Researcher: The target is a MoaD/ThiS family protein from a Bacillota bacterium, possibly a single domain of it. The site spans strands, loops and nearby helices, and the binder is a nanobody.

Target sequence: MRVRFFFFLKEAAGTDEVLIPAGSAPCLRALVQVLQDRFGERLARQIVTEDGEIRRDINILVNGRNVQFLEGADTKLDDDDTISFLSPVAGG

Starting nanobody: QVQLQESGGGLVQAGGSLRLSCAVSGILKGRYHVYWYRQAPGKQRELVAIINDGGKAFYADSAKGRFTISRDNTKNTVYLQMDNLKPEDTAVYYCNAQYGIDRYWGQGTQVTVSS

Predicted complex (target, then binder):
Amino acid sequence: MRVRFFFFLKEAAGTDEVLIPAGSAPCLRALVQVLQDRFGERLARQIVTEDGEIRRDINILVNGRNVQFLEGADTKLDDDDTISFLSPVAGG
Amino acid sequence: QVQLQESGGGLVQAGGSLRLSCAVSGILKGRYHVYWYRQAPGKQRELVAIINDGGKAFYADSAKGRFTISRDNTKNTVYLQMDNLKPEDTAVYYCNAQYGIDRYWGQGTQVTVSS
């Protein structure tokens, strides 16, 4: 699957895109854990709260559709999906 | 009370243009981000464009090169200029303001593009 980072999240990840191997993340919650492990605390604190919940001030899109209109963290992901993480507050 | 009001939708022929407006009332004072979403019949709502509080824009692939988002903080209004419209652009267009973790929605405006 393809993961894209926009605005401040691009800077926090140090890249604008990463490919995640097939079968690594069957749902959004699993994907967020994979990204935390791969990119470390700088990215993690911009995506999740200290309690491990996905932050509400960012937007996460599955093929252009905000997970707020899907199943949130339980949204199922396919290996050919494109997942976009956006935090428009960053950098100005 | 924060309220959003979309306007500028309507019927247009393919190749034509429309300019949508999203008027934001309340105490946000330009410290908000605005998203344009659209929802075609039978489809889920999808992102079209974003403008952050600093005026930096992002466009979905379907909108790049044809749509332009802008804001006028003196009028507390965000615009979506839609050029070279196609029948596939037919949808209800919604504006969404984000202020921290709070999100405010307009009622939507219909855009219909005839062939």

How do they meet?

Modeller: The structures are predictions, and every binding outcome is computed from their interfaces rather than measured. Numbering runs sequentially along each chain, without an antibody scheme.

The binder's H33, N52, K56 and F58 cover a largely nonpolar target patch of F6, F7, L86, P88 and V89. Its Y35, Q98, I101 and R103 meet the target stretch from R56 to N59, while its framework lies against target L61 and the region from G64 to L70.

Researcher: What does N52V+R103S, in CDR2 and CDR3, do to the starting design?

Modeller: It ranks about the same, so the start remains the current lead. Serine loses the arginine's hydrogen bonds to target N59 and the backbone of R56 and I58. Valine trades contact with target P88 for F7. The binder also shifts and other contacts rearrange, so the tie may hide offsetting effects.

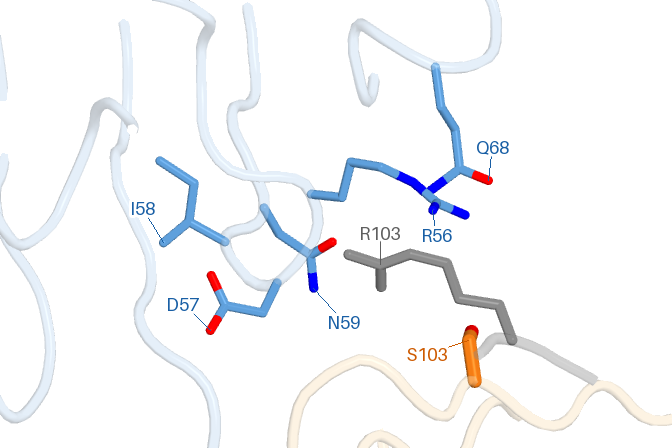
R103S is shown near target R56, I58 and N59, with the old side chain gray, the new one orange and target residues blue. Only one of the repeated predictions is pictured each time, with dashes for its possible hydrogen bonds; a bond that most other predictions lack is treated as absent in the text.

Researcher: And H33F+R103H, which pairs CDR1 with CDR3?

Modeller: That design scores below the current lead. Originally, H33 rests on target P88 and V89, and R103 hydrogen-bonds to the target backbone. The altered binder cannot be placed reliably, so its contacts offer no explanation.

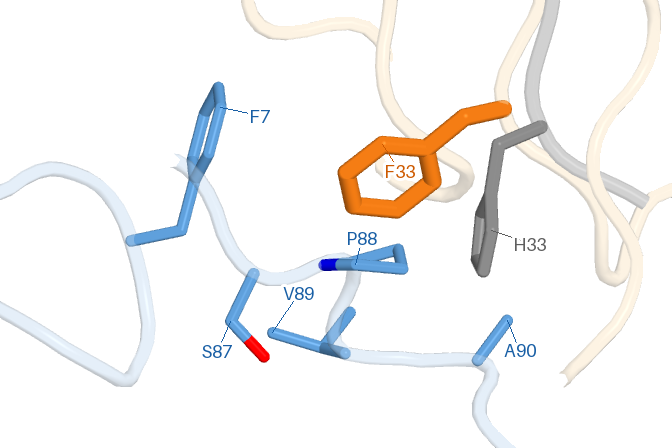
H33F is shown with target F7, P88 and V89.

Researcher: What about H33W+F58M, in CDR1 and CDR2?

Modeller: This is predicted to improve binding and becomes the current lead. Where histidine meets target P88 and V89, tryptophan covers F7, S87 and P88 and hydrogen-bonds to the P88 backbone. Its broad ring and NH donor plausibly suit a nonpolar patch with an exposed carbonyl. Methionine keeps the phenylalanine's contacts with target F6 and F7, though not L86. Either change could contribute to the gain.

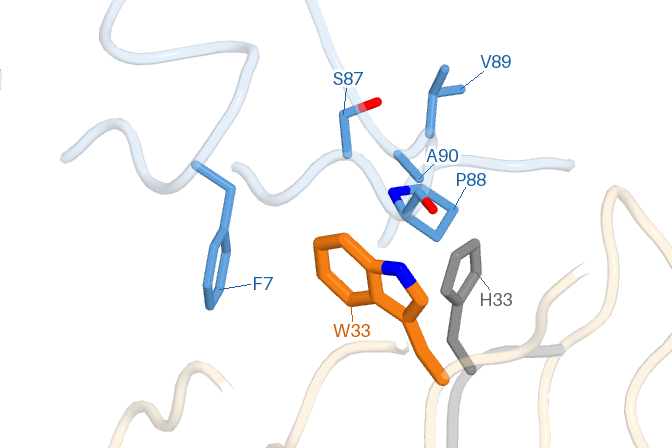
H33W appears beside target F7, S87 and P88.

Researcher: How does Y35N+Q98F, in CDR1 and CDR3, fare?

Modeller: It ranks far worse. In the current lead, both binder residues hydrogen-bond to target N59, and Q98 also bonds to the D57 backbone. Phenylalanine's side chain cannot do that, which may matter, but there is no dependable model of the new interface.

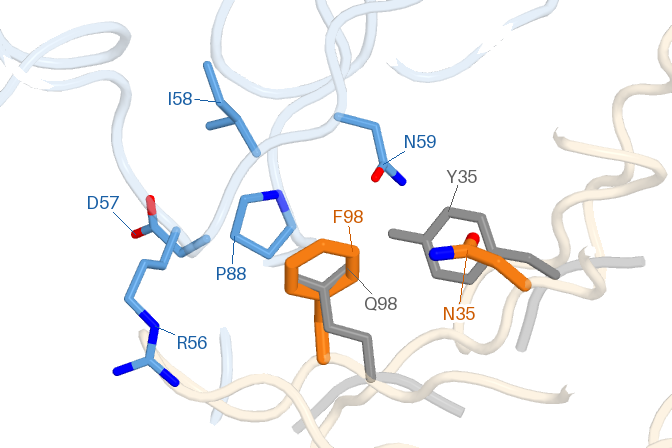
Y35N+Q98F is drawn with target D57, N59 and P88.

Researcher: What happens with W33Q+Q98Y?

Modeller: The predicted effect is negative. Glutamine at 33 hydrogen-bonds to the backbone of target S87 but gives up tryptophan's packing. Tyrosine at 98 leans on target N59 without the former bonds to D57 and N59. Both losses could matter, and new contacts from binder L47 and N52 apparently fail to compensate.

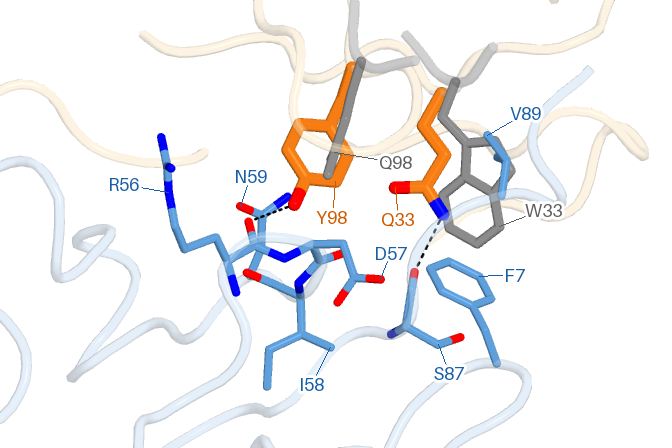
W33Q+Q98Y is shown among target F7, D57, N59 and S87.

Researcher: Suppose the design is W33L+D53N, in CDR1 and CDR2?

Modeller: It scores below the current lead. Leucine retains only target P88 from tryptophan's partners and loses the backbone hydrogen bond. Binder position 53 makes no lasting contact either way. This suggests that hydrophobicity alone is insufficient at 33, though an indirect effect of D53N remains possible.

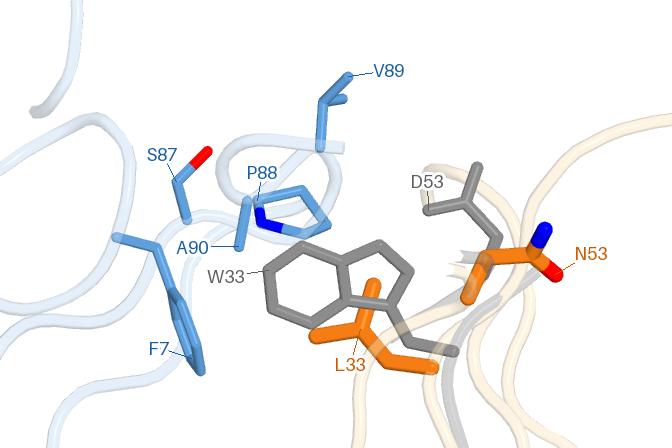
W33L+D53N appears with target F7, S87 and P88.

Researcher: And D53I+M58Y, both in CDR2?

Modeller: That pair is predicted to impair binding. Tyrosine sits against target F6 and F7 just as methionine does, and position 53 still has no stable partner. The contacts do not explain the drop.

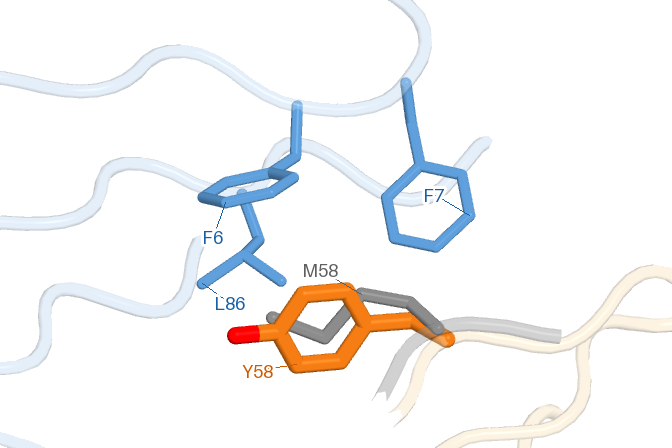
M58Y is drawn beside target F6, F7 and L86.

Researcher: Where does W33N+G100A, in CDR1 and CDR3, rank?

Modeller: It ranks worse. Asparagine touches target V89 in place of tryptophan's wider footprint, and target F7 loses binder M58 while gaining N52. Position 100 only grazes target D57 before and after. Reduced coverage at 33 is again a plausible cause.

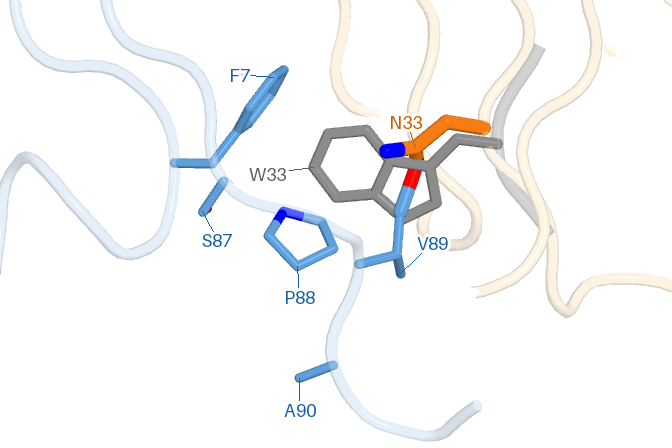
W33N is shown near target F7, P88 and V89.

Researcher: What comes of Y35S+N52A, in CDR1 and CDR2?

Modeller: It scores far above the current lead and replaces it. Serine gives up tyrosine's packing and hydrogen bond with target N59, and alanine loses asparagine's faint contact with target F7. Those losses do not account for the gain. Smaller side chains might relieve crowding and let neighbours settle, but that is conjecture, and neither change is assessed alone.

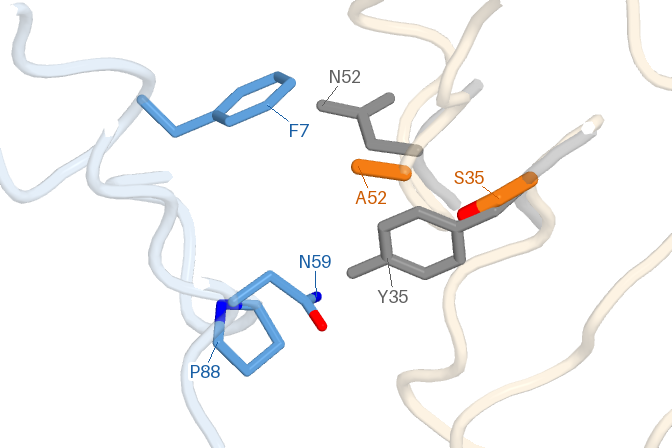
Y35S+N52A appears with target F7, N59 and P88.

Researcher: How about I101L+R103Y, within CDR3?

Modeller: The predicted effect is strongly negative. Leucine preserves isoleucine's packing against target R56 and D57. Tyrosine keeps the hydrogen bond to the R56 backbone but loses arginine's bonds to target I58 and N59 and its contact with Q68. A hydroxyl probably cannot replace the spread of donors on arginine's guanidinium group.

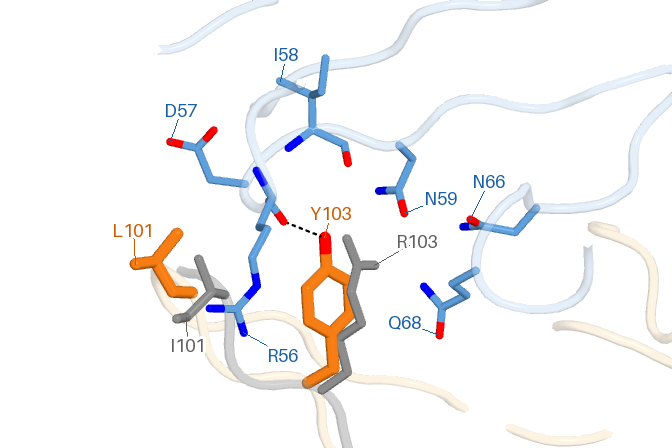
I101L+R103Y is drawn with target R56, D57, I58, N59 and Q68.

Researcher: What do the aromatics in K56Y+G100F do, in CDR2 and CDR3?

Modeller: They are predicted to impair binding. Tyrosine lies against target F7 as lysine does, and phenylalanine, like glycine, merely brushes target D57. The added bulk finds no new partners, but the contacts leave the decline unexplained.

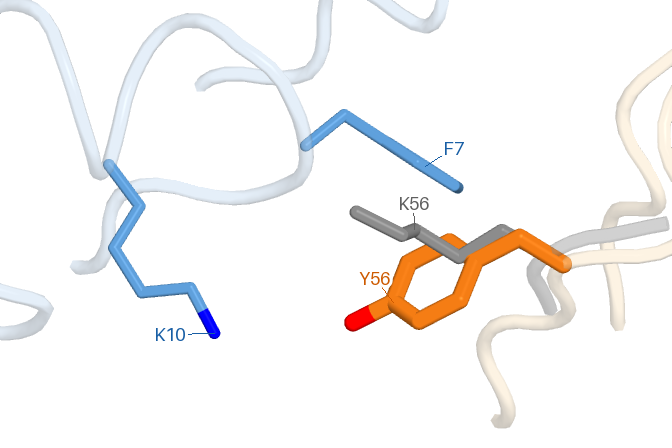
K56Y is shown beside target F7 and K10.

Researcher: And I50T+K56E, within CDR2?

Modeller: This design ranks better and becomes the current lead. Glutamate keeps the contact with target F7 and adds a salt bridge to target K10, where the old lysine offers a like charge. Threonine rests on F7, whereas isoleucine only skims target L86. Charge pairing is an appealing explanation, though the new packing may share the credit.

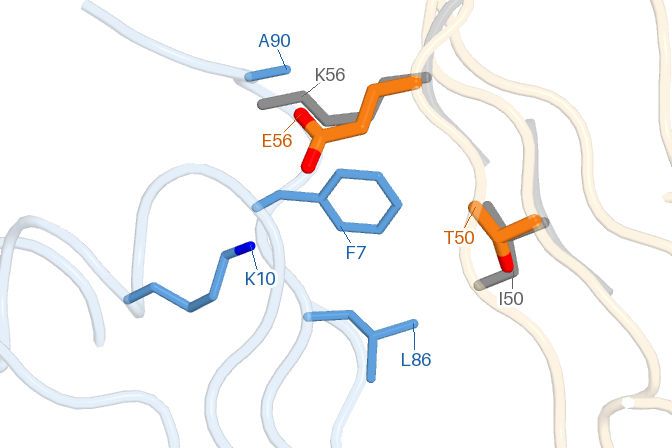
I50T+K56E appears with target F7, K10 and L86.

Researcher: What is the outcome for R31S+R103F, in CDR1 and CDR3?

Modeller: It scores far below the current lead. There, binder R103 hydrogen-bonds to target N59 and Q68 as well as the R56 and I58 backbone. Phenylalanine has no side-chain donor and makes only glancing contact. R31S removes just a marginal touch on target V89, so position 103 is the likelier cause.

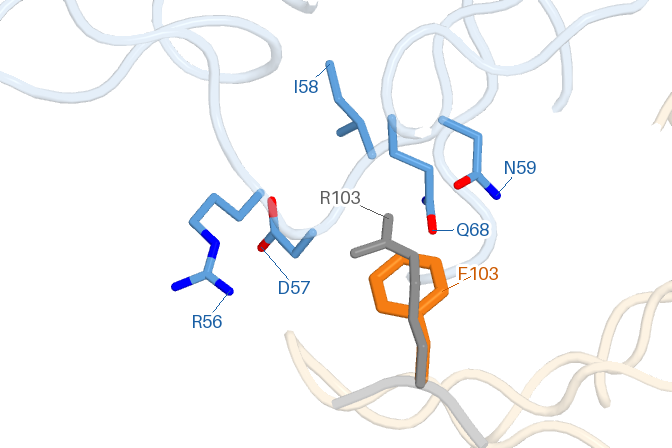
R103F is drawn among target R56, I58, N59 and Q68.

Researcher: How does A57P+R103H, in CDR2 and CDR3, compare?

Modeller: It ranks worse. Proline, like alanine, hardly meets target F7. Histidine loses arginine's hydrogen bonds and just brushes target N59 and Q68. Although polar, it seems too short to bridge these groups. Proline could also affect the loop's shape.

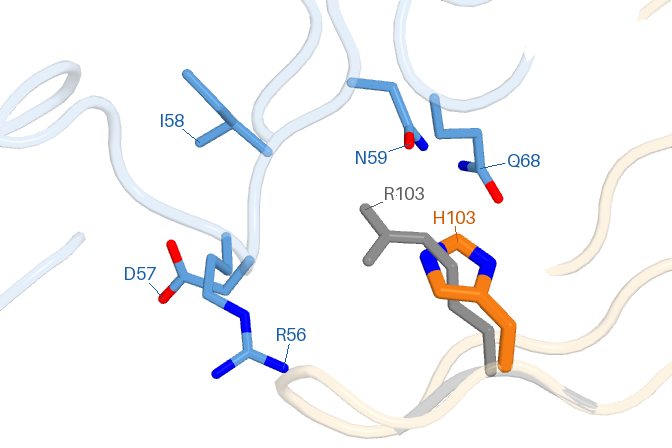
R103H is shown with target R56, N59 and Q68.

Researcher: What about E56D+R103N?

Modeller: The predicted effect is negative. Aspartate stays against target F7 but loses the salt bridge to K10, despite keeping the charge. Asparagine replaces arginine's network with a faint touch on target Q68. Both side chains are shorter, so reach may matter at either position.

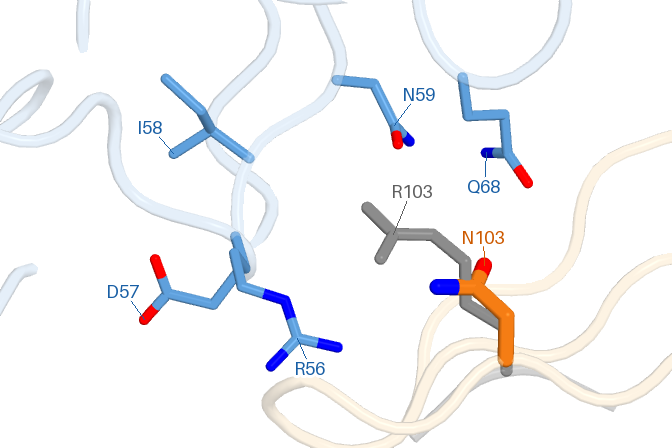
R103N appears near target R56, N59 and Q68.

Researcher: And E56R+I101F?

Modeller: That is predicted to impair binding greatly. Arginine keeps target F7 but loses the salt bridge and may repel K10. Phenylalanine retains isoleucine's contact with target D57 but not R56. The binder also moves, separating its W33 from target L86 and its R103 from target Q68, so the cost may extend beyond the changed positions.

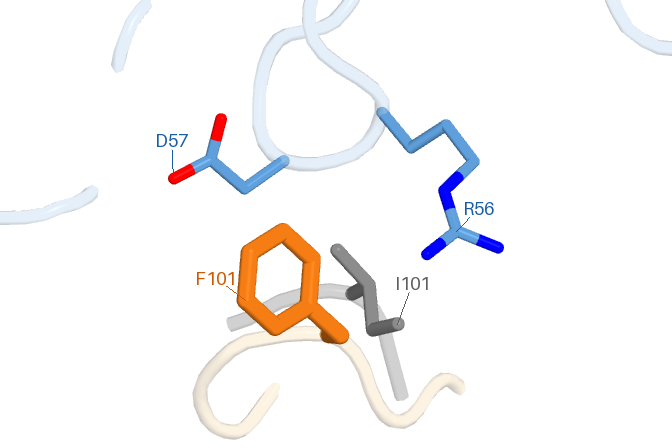
I101F is drawn beside target R56 and D57.

Researcher: Which design is best overall, and what does this target want from a binder?

Modeller: The best carries H33W+Y35S+I50T+N52A+K56E+F58M. It ranks far better than the start, and its interface is predicted with confidence.

Final nanobody: QVQLQESGGGLVQAGGSLRLSCAVSGILKGRYWVSWYRQAPGKQRELVATIADGGEAMYADSAKGRFTISRDNTKNTVYLQMDNLKPEDTAVYYCNAQYGIDRYWGQGTQVTVSS

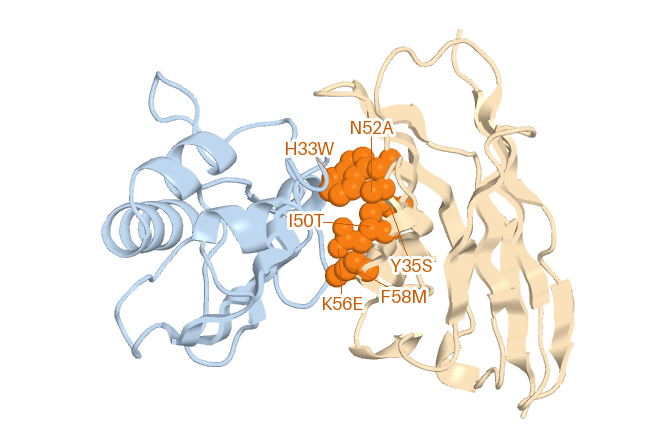
The whole final complex shows the target in pale blue, the binder in pale orange and the side chains that differ from the start as orange spheres.

Modeller: Because the changes come in pairs, preferences at single positions are inferences. On the nonpolar patch, the predictions favor a broad tryptophan at binder position 33, which in the final model covers target L86, S87 and P88. Binder T50, A52 and M58 gather around target F7, with methionine also reaching F6 and L86. Small residues at 35 and 52 are favored together. At 56, the preference is for an acid long enough to reach target K10.

Along target R56 to N59, the predictions favor keeping the binder's polar Q98, branched I101 and long, donor-rich R103, which also reaches target Q68. The unchanged framework supplies the rest: binder R45 and W105 meet target F69, L47 meets L61 and G64, Q44 meets R65, Y37 bonds to N66, and D61 forms a salt bridge with R4.

The predictions argue against smaller replacements for W33, aromatics at 98, and a positive or shortened side chain at 56. They also discourage replacing R103: apart from an early tie in which the binder shifts, every design without it ranks worse.